The binder covered a largely acidic surface of a DUF4375 domain-containing protein from Campylobacter. Carboxylates lined a helical stretch of this site, and the neighbouring loops offered an exposed valine, backbone hydrogen-bonding groups and further negative charge.

Target sequence: MTDLKIEKNFLPWIYYWIKEASDIKQQKMHWLNEDNIDGGVSSYVELMCSLFDDLNFDDFVENTVSTLGFSDELINSLHDFRDELRNYIAEDDNDDEAIIKDPNWQIVVKKAQNVIVTWNKYKQVSKNNQNLQ

Starting minibinder, 77 residues: MSREEILYLEMYTNKIVSRLERARTAPEESYKRLIKAAKKFLKFLEKLEKKTGDEELKKLAEYLRKEIEEVEKARAQ

Computed backbone of the complex, before any changes:
Amino acid sequence: MTDLKIEKNFLPWIYYWIKEASDIKQQKMHWLNEDNIDGGVSSYVELMCSLFDDLNFDDFVENTVSTLGFSDELINSLHDFRDELRNYIAEDDNDDEAIIKDPNWQIVVKKAQNVIVTWNKYKQVSKNNQNLQ
Amino acid sequence: MSREEILYLEMYTNKIVSRLERARTAPEESYKRLIKAAKKFLKFLEKLEKKTGDEELKKLAEYLRKEIEEVEKARAQ
């Protein structure tokens, strides 16, 4: 039994952190304090802690996601993103500016973007099935 | 600093401190990430306190520093 039981209230946080990974402008705003209009504070290590240590993202992707009725496309995109994120090696994981500029990080960002696009598409399909207008 | 900004930083500090309790017994990989994130936020608080002179930020930084030290001590056995 894992330490994290996935409930509906964890999904918005998983989506939130994947959205941050997908959005270089948000990363610059929160990691580097550039044009920070909402006062948020974050970092690469905070993103990693939030997904892997707070939300048990490995367990979510491997076990929980298959119980949520997500499309195969969305499930596959989550696996691809998680694999790319875990395989990324920062030269200095305290240097957020260097990470944002790293071409290998851009690969992670693109995988996160694919998750967000696919997840939003899934939401639209589910909404249409429940409410045809 | 505005009250809303201080309250946000206080809430975030409490989140980090709550997370540090798990770091006492976490696997080594997780422990290292959790401590690193806490220290990074501590540096941010210390820089902001030095810039603003805000007493509430000083109290938050001191609180977070002590919690980090306790966890590191417990971990070292």

The binder's first helix ran from target Val41 past Glu46 to Asp54. Its second helix also met Val41 and reached target Asp53, Arg86 and the region from Asp93 to Asp96. All structures here were computed, so every effect on binding is a prediction rather than a measurement. Each step made one or more replacements in the parent, the best binder up to that point.

## Step 1: Phe44→Asp

Phe44→Asp was examined first, and predicted binding was diminished. The phenylalanine, on the second helix, had rested against target Val41, which the aspartate only grazed. Binder Lys40 also lost its hydrogen bond to the backbone of target Asn94. A short, charged side chain was probably a poor partner for valine.

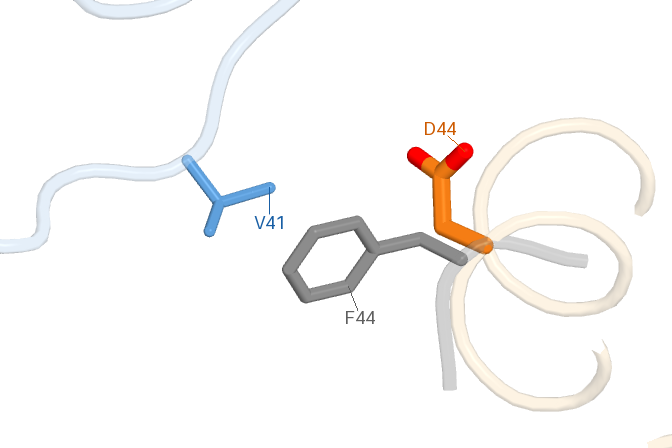
Phe44→Asp beside target Val41, with the old side chain in gray, the new one in orange and the target in blue. The close-ups each come from a single predicted structure, whose polar contacts are dashed; the text goes by what most predictions agree on, which may be fewer bonds.

## Step 2: Arg19→Gln

Against the unchanged parent, the predicted outcome for Arg19→Gln was a large loss. From the first helix, the arginine had formed salt bridges with target Glu46 and Asp54 and lain against Cys49. The variant could not be placed reliably, plausibly because a shorter, neutral side chain could not link those carboxylates.

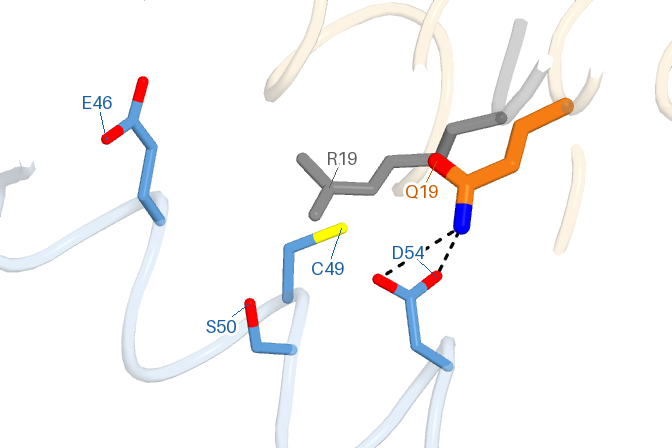
Arg19→Gln with target Glu46, Cys49, Ser50 and Asp54.

## Step 3: Ser30→Arg/Leu34→Tyr

Ser30→Arg/Leu34→Tyr was predicted to render the binder far less potent than the parent. Both original residues had met target Asp53, the serine by a hydrogen bond and the leucine by packing that extended to Cys49. No dependable binding mode emerged. The larger side chains may have crowded this spot, though neither was tested alone.

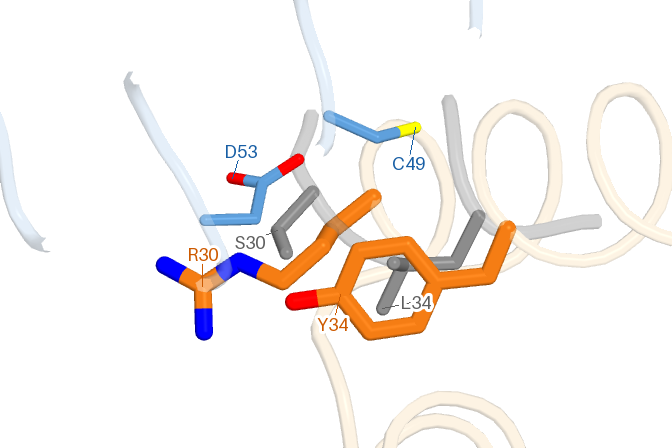
Ser30→Arg/Leu34→Tyr with target Cys49 and Asp53.

## Step 4: Ser30→Glu/Arg33→Tyr

When Ser30→Glu/Arg33→Tyr was examined, modelled binding fell sharply. Binder Arg33 had touched target Met48 and paired with Asp53, despite lying near the like charge of Arg86. The variant's position was uncertain. Removing a positive charge and adding a negative one beside target Asp53 could explain the result, but the effects were not separated.

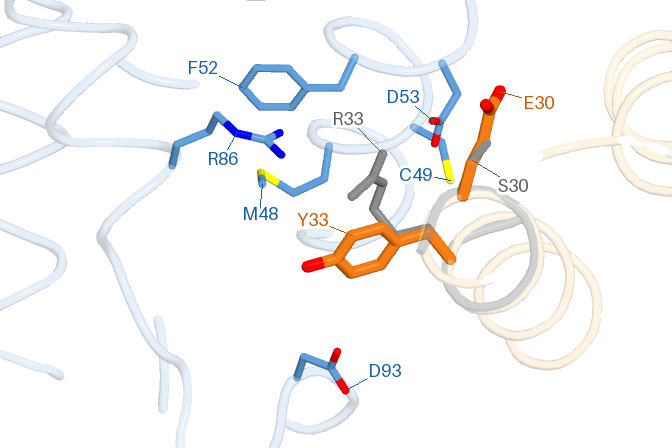
Ser30→Glu/Arg33→Tyr overlaid on the parent's pose, near target Met48, Asp53 and Arg86.

## Step 5: Lys36→Trp/Phe44→Ile

For Lys36→Trp/Phe44→Ile, the computed outcome was a large loss relative to the parent. The pair removed the lysine that formed a salt bridge with target Asp93 and the ring that covered Val41. Without a trustworthy model of the complex, neither replacement could be singled out.

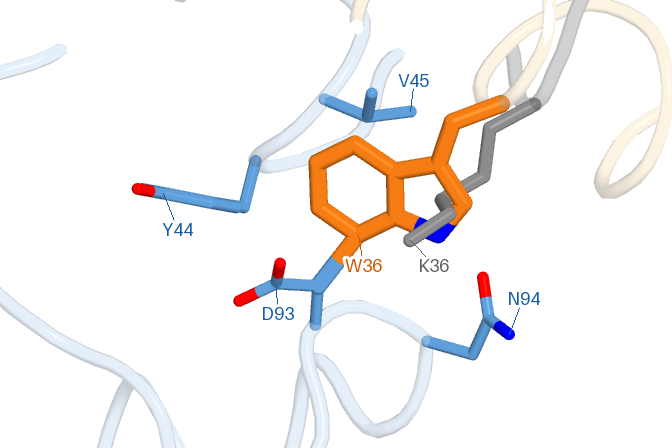
Lys36→Trp with target Tyr44, Val45, Asp93 and Asn94.

## Step 6: Arg19→Ala

Arg19→Ala left the binder much less potent in the prediction. Alanine had neither the charge nor the reach to engage target Glu46 and Asp54, and the variant found no convincing placement.

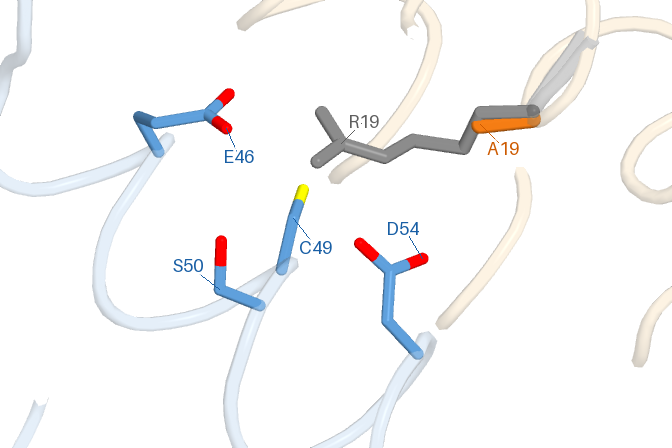
Arg19→Ala overlaid on the parent's pose, with target Glu46, Cys49, Ser50 and Asp54.

## Step 7: Arg19→His

Arg19→His was examined next, and it greatly diminished predicted binding. Again the complex was poorly defined. Histidine can form hydrogen bonds, but it is shorter than arginine and mostly neutral, so polarity alone seemed insufficient between target Glu46 and Asp54. The starting design remained the parent.

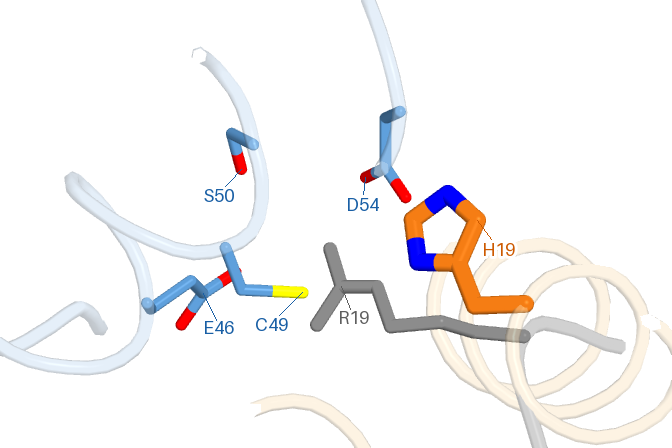
Arg19→His with target Glu46, Cys49, Ser50 and Asp54.

## Step 8: Tyr12→Gln

Compared with the parent, the predicted outcome for Tyr12→Gln was a gain. The tyrosine, on the first helix, had lain against target Val41 and Glu46 and hydrogen-bonded to the latter, whereas glutamine made no lasting contact. The contacts therefore did not explain the improvement. Gln12 was carried forward.

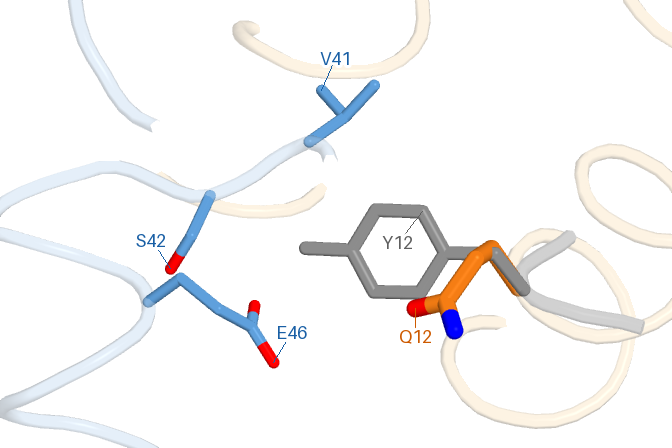
Tyr12→Gln with target Val41, Ser42 and Glu46.

## Step 9: Ala37→Gly/Glu72→Lys

Ala37→Gly/Glu72→Lys was predicted to make the binder more potent than its new parent. On the second helix, alanine had pressed against target Val45, which glycine scarcely reached. Position 72, on the third helix, had no persistent target contact before or after. Binder Arg19 gained a hydrogen bond to target Ser50 and packing against Asp54, while binder Phe41 lost contact with target Val41.

Removing the methyl group may have let the helices settle differently, or the charge reversal may have suited the acidic target at a distance. Neither was tested separately, and both replacements were kept.

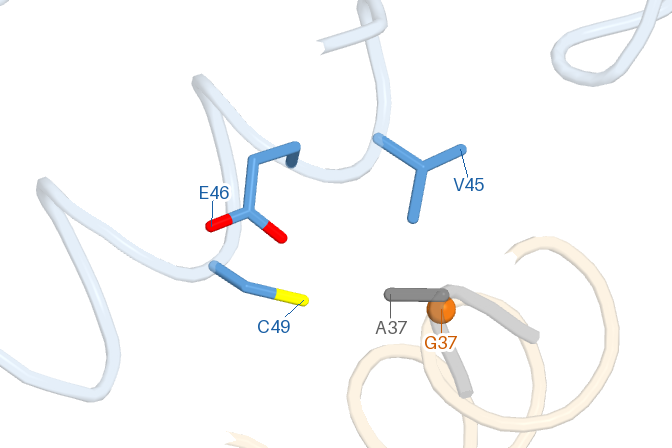
Ala37→Gly with target Val45, Glu46 and Cys49.

## Step 10: Phe44→Trp

Phe44→Trp was tried on this parent, and modelled binding weakened. Tryptophan still leaned on target Val41, but binder Tyr8 lost its packing against target Gly40. The larger ring may have disturbed the fit along this loop. Taken with the aspartate result, this suggested that both size and nonpolar character mattered at position 44.

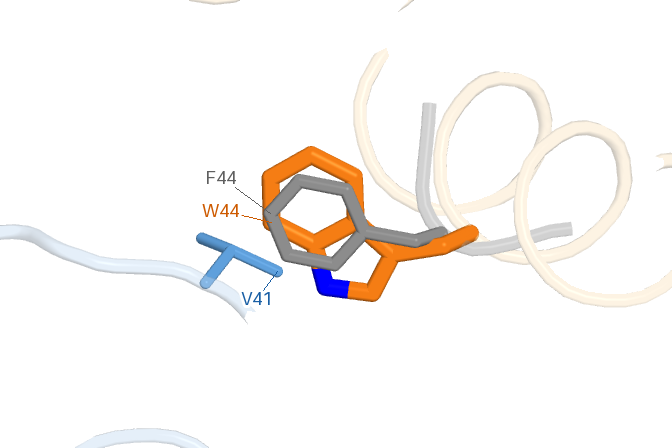
Phe44→Trp beside target Val41.

## Step 11: Arg19→Gln

With the updated parent as the comparison, the computed outcome for Arg19→Gln was a heavy loss. The arginine now engaged target Ser50 as well as Glu46, Cys49 and Asp54, and the glutamine variant had no reliable binding mode. The accepted replacements had apparently not eased the dependence on arginine.

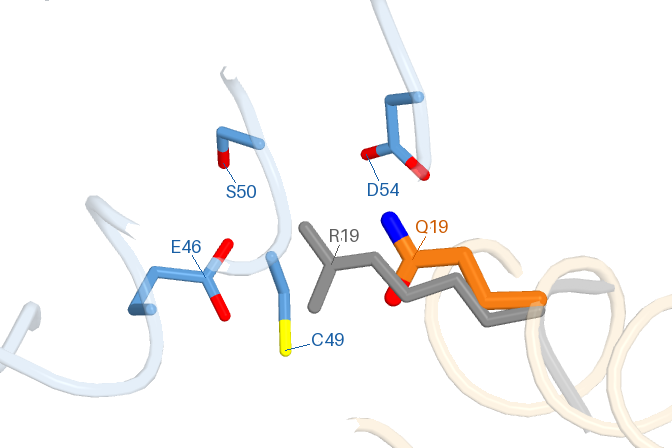
Arg19→Gln overlaid on the parent's pose, with target Glu46, Cys49, Ser50 and Asp54.

## Step 12: Lys15→Met/Arg33→Lys

Lys15→Met/Arg33→Lys made the modelled binder far less potent than the parent. Binder Lys15 had paired with target Glu46, while binder Arg33 had paired with target Asp53 and lain across Met48 and Cys49. The variant could not be positioned with confidence. Methionine removed a charge, and lysine kept one but lacked arginine's broad guanidinium group, so either could have contributed.

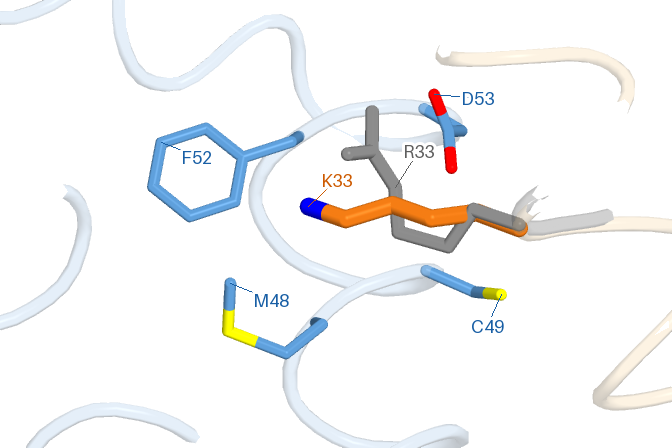
Arg33→Lys overlaid on the parent's pose, with target Met48, Cys49, Phe52 and Asp53.

## Step 13: Arg19→Tyr

Here Arg19→Tyr was examined, and predicted binding was severely diminished. No credible complex resulted. A large side chain with a hydroxyl group apparently could not stand in for a positive charge between target Glu46 and Asp54.

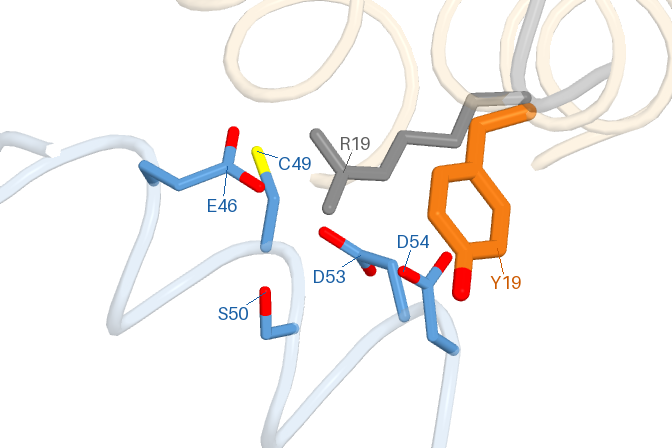
Arg19→Tyr overlaid on the parent's pose, with target Glu46, Cys49, Ser50, Asp53 and Asp54.

## Step 14: Tyr8→Phe/Lys40→Arg

The predicted outcome for Tyr8→Phe/Lys40→Arg, set against the parent, was a large loss. On the first helix, Tyr8 had covered target Gly40 and Val41 and hydrogen-bonded to the Val41 backbone, but phenylalanine held no stable contact. Arg40 preserved the lysine's interactions with target Ser43, Asn94 and Asp96, and binder Arg33 no longer lay close to target Arg86. The contacts pointed to the missing hydroxyl, which may have anchored the ring, although the paired replacement left this unproven.

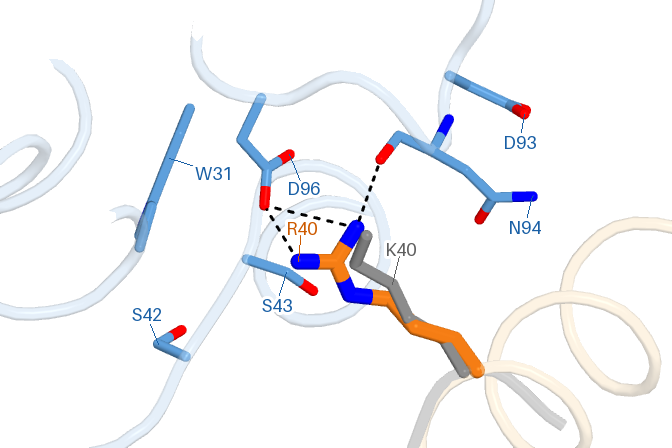
Lys40→Arg with target Ser43, Asp93, Asn94 and Asp96.

## Step 15: Tyr8→Ser/Lys36→Met

Tyr8→Ser/Lys36→Met was predicted to leave the binder less potent than the parent. Serine kept none of the tyrosine's contacts. Methionine lay against target Val45, Asp93 and Asn94 but gave up the salt bridge to Asp93. Binder Gln12 gained a hydrogen bond to target Glu46, and binder Arg33 was no longer near target Arg86, but these changes seemingly did not offset the losses. The parent from step 9 was retained.

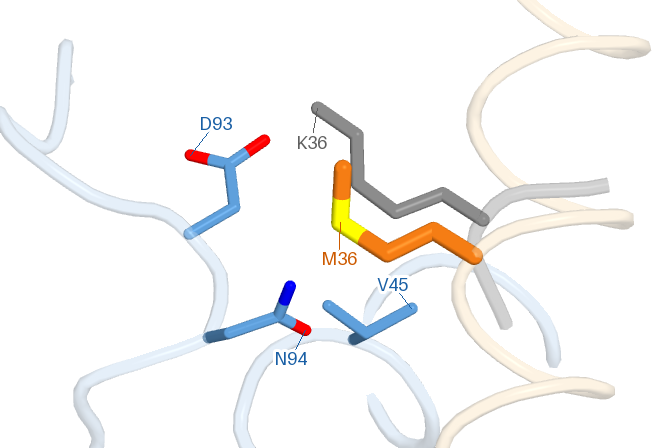
Lys36→Met with target Val45, Asp93 and Asn94.

## Step 16: Leu34→Ile

When Leu34→Ile was examined, predicted binding was enhanced. Isoleucine stayed against target Asp53 but lost the leucine's contact with Cys49, and binder Lys36 stopped touching target Val45. The different branching may have fitted better, though the contacts gave no clear reason. Ile34 was kept.

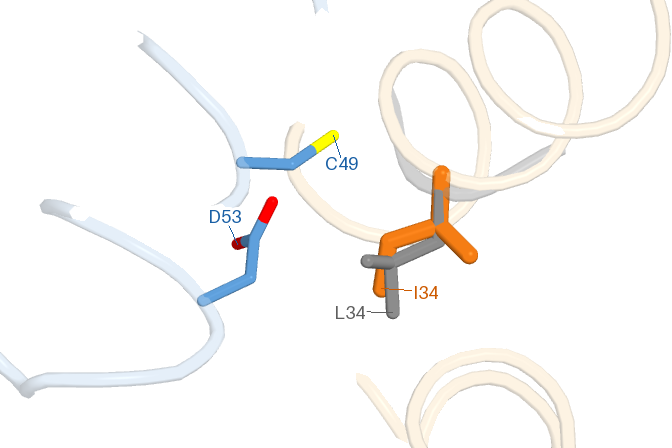
Leu34→Ile with target Cys49 and Asp53.

## The resulting design and the target's preferences

The best design carried Tyr12→Gln/Leu34→Ile/Ala37→Gly/Glu72→Lys. Its interface was modelled with confidence, and its predicted binding was far better than that of the starting design.

Final sequence: MSREEILYLEMQTNKIVSRLERARTAPEESYKRIIKGAKKFLKFLEKLEKKTGDEELKKLAEYLRKEIEEVKKARAQ

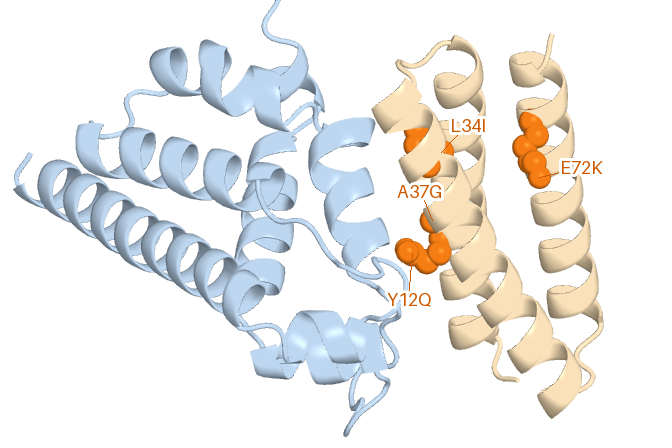
The final complex, with the target in pale blue, the binder in pale orange and the side chains that differ from the start as orange spheres.

The predictions favored long, positively charged side chains facing the target's carboxylates. The clearest case was binder Arg19, between target Glu46 and Asp54, where glutamine, alanine, histidine and tyrosine each caused a large predicted loss. Binder Lys15, Arg33 and Lys36 paired with target Glu46, Asp53 and Asp93 respectively, and binder Lys40 with target Asp96, but these were altered only in combinations. The salt bridges from binder Arg22 to target Asp54 and from binder Glu29 to target Arg86 persisted untested.

At target Val41, the models preferred a tyrosine at binder position 8, able to hydrogen-bond to the backbone, and phenylalanine over aspartate or tryptophan at 44. Beside target Asp53, they favored a small hydrogen-bonding serine at binder position 30 and isoleucine at 34. Binder positions 12 and 37 needed little direct contact. On these predictions, the changes to avoid were neutralizing the basic interface residues, removing Tyr8, and adding bulk or negative charge next to target Asp53.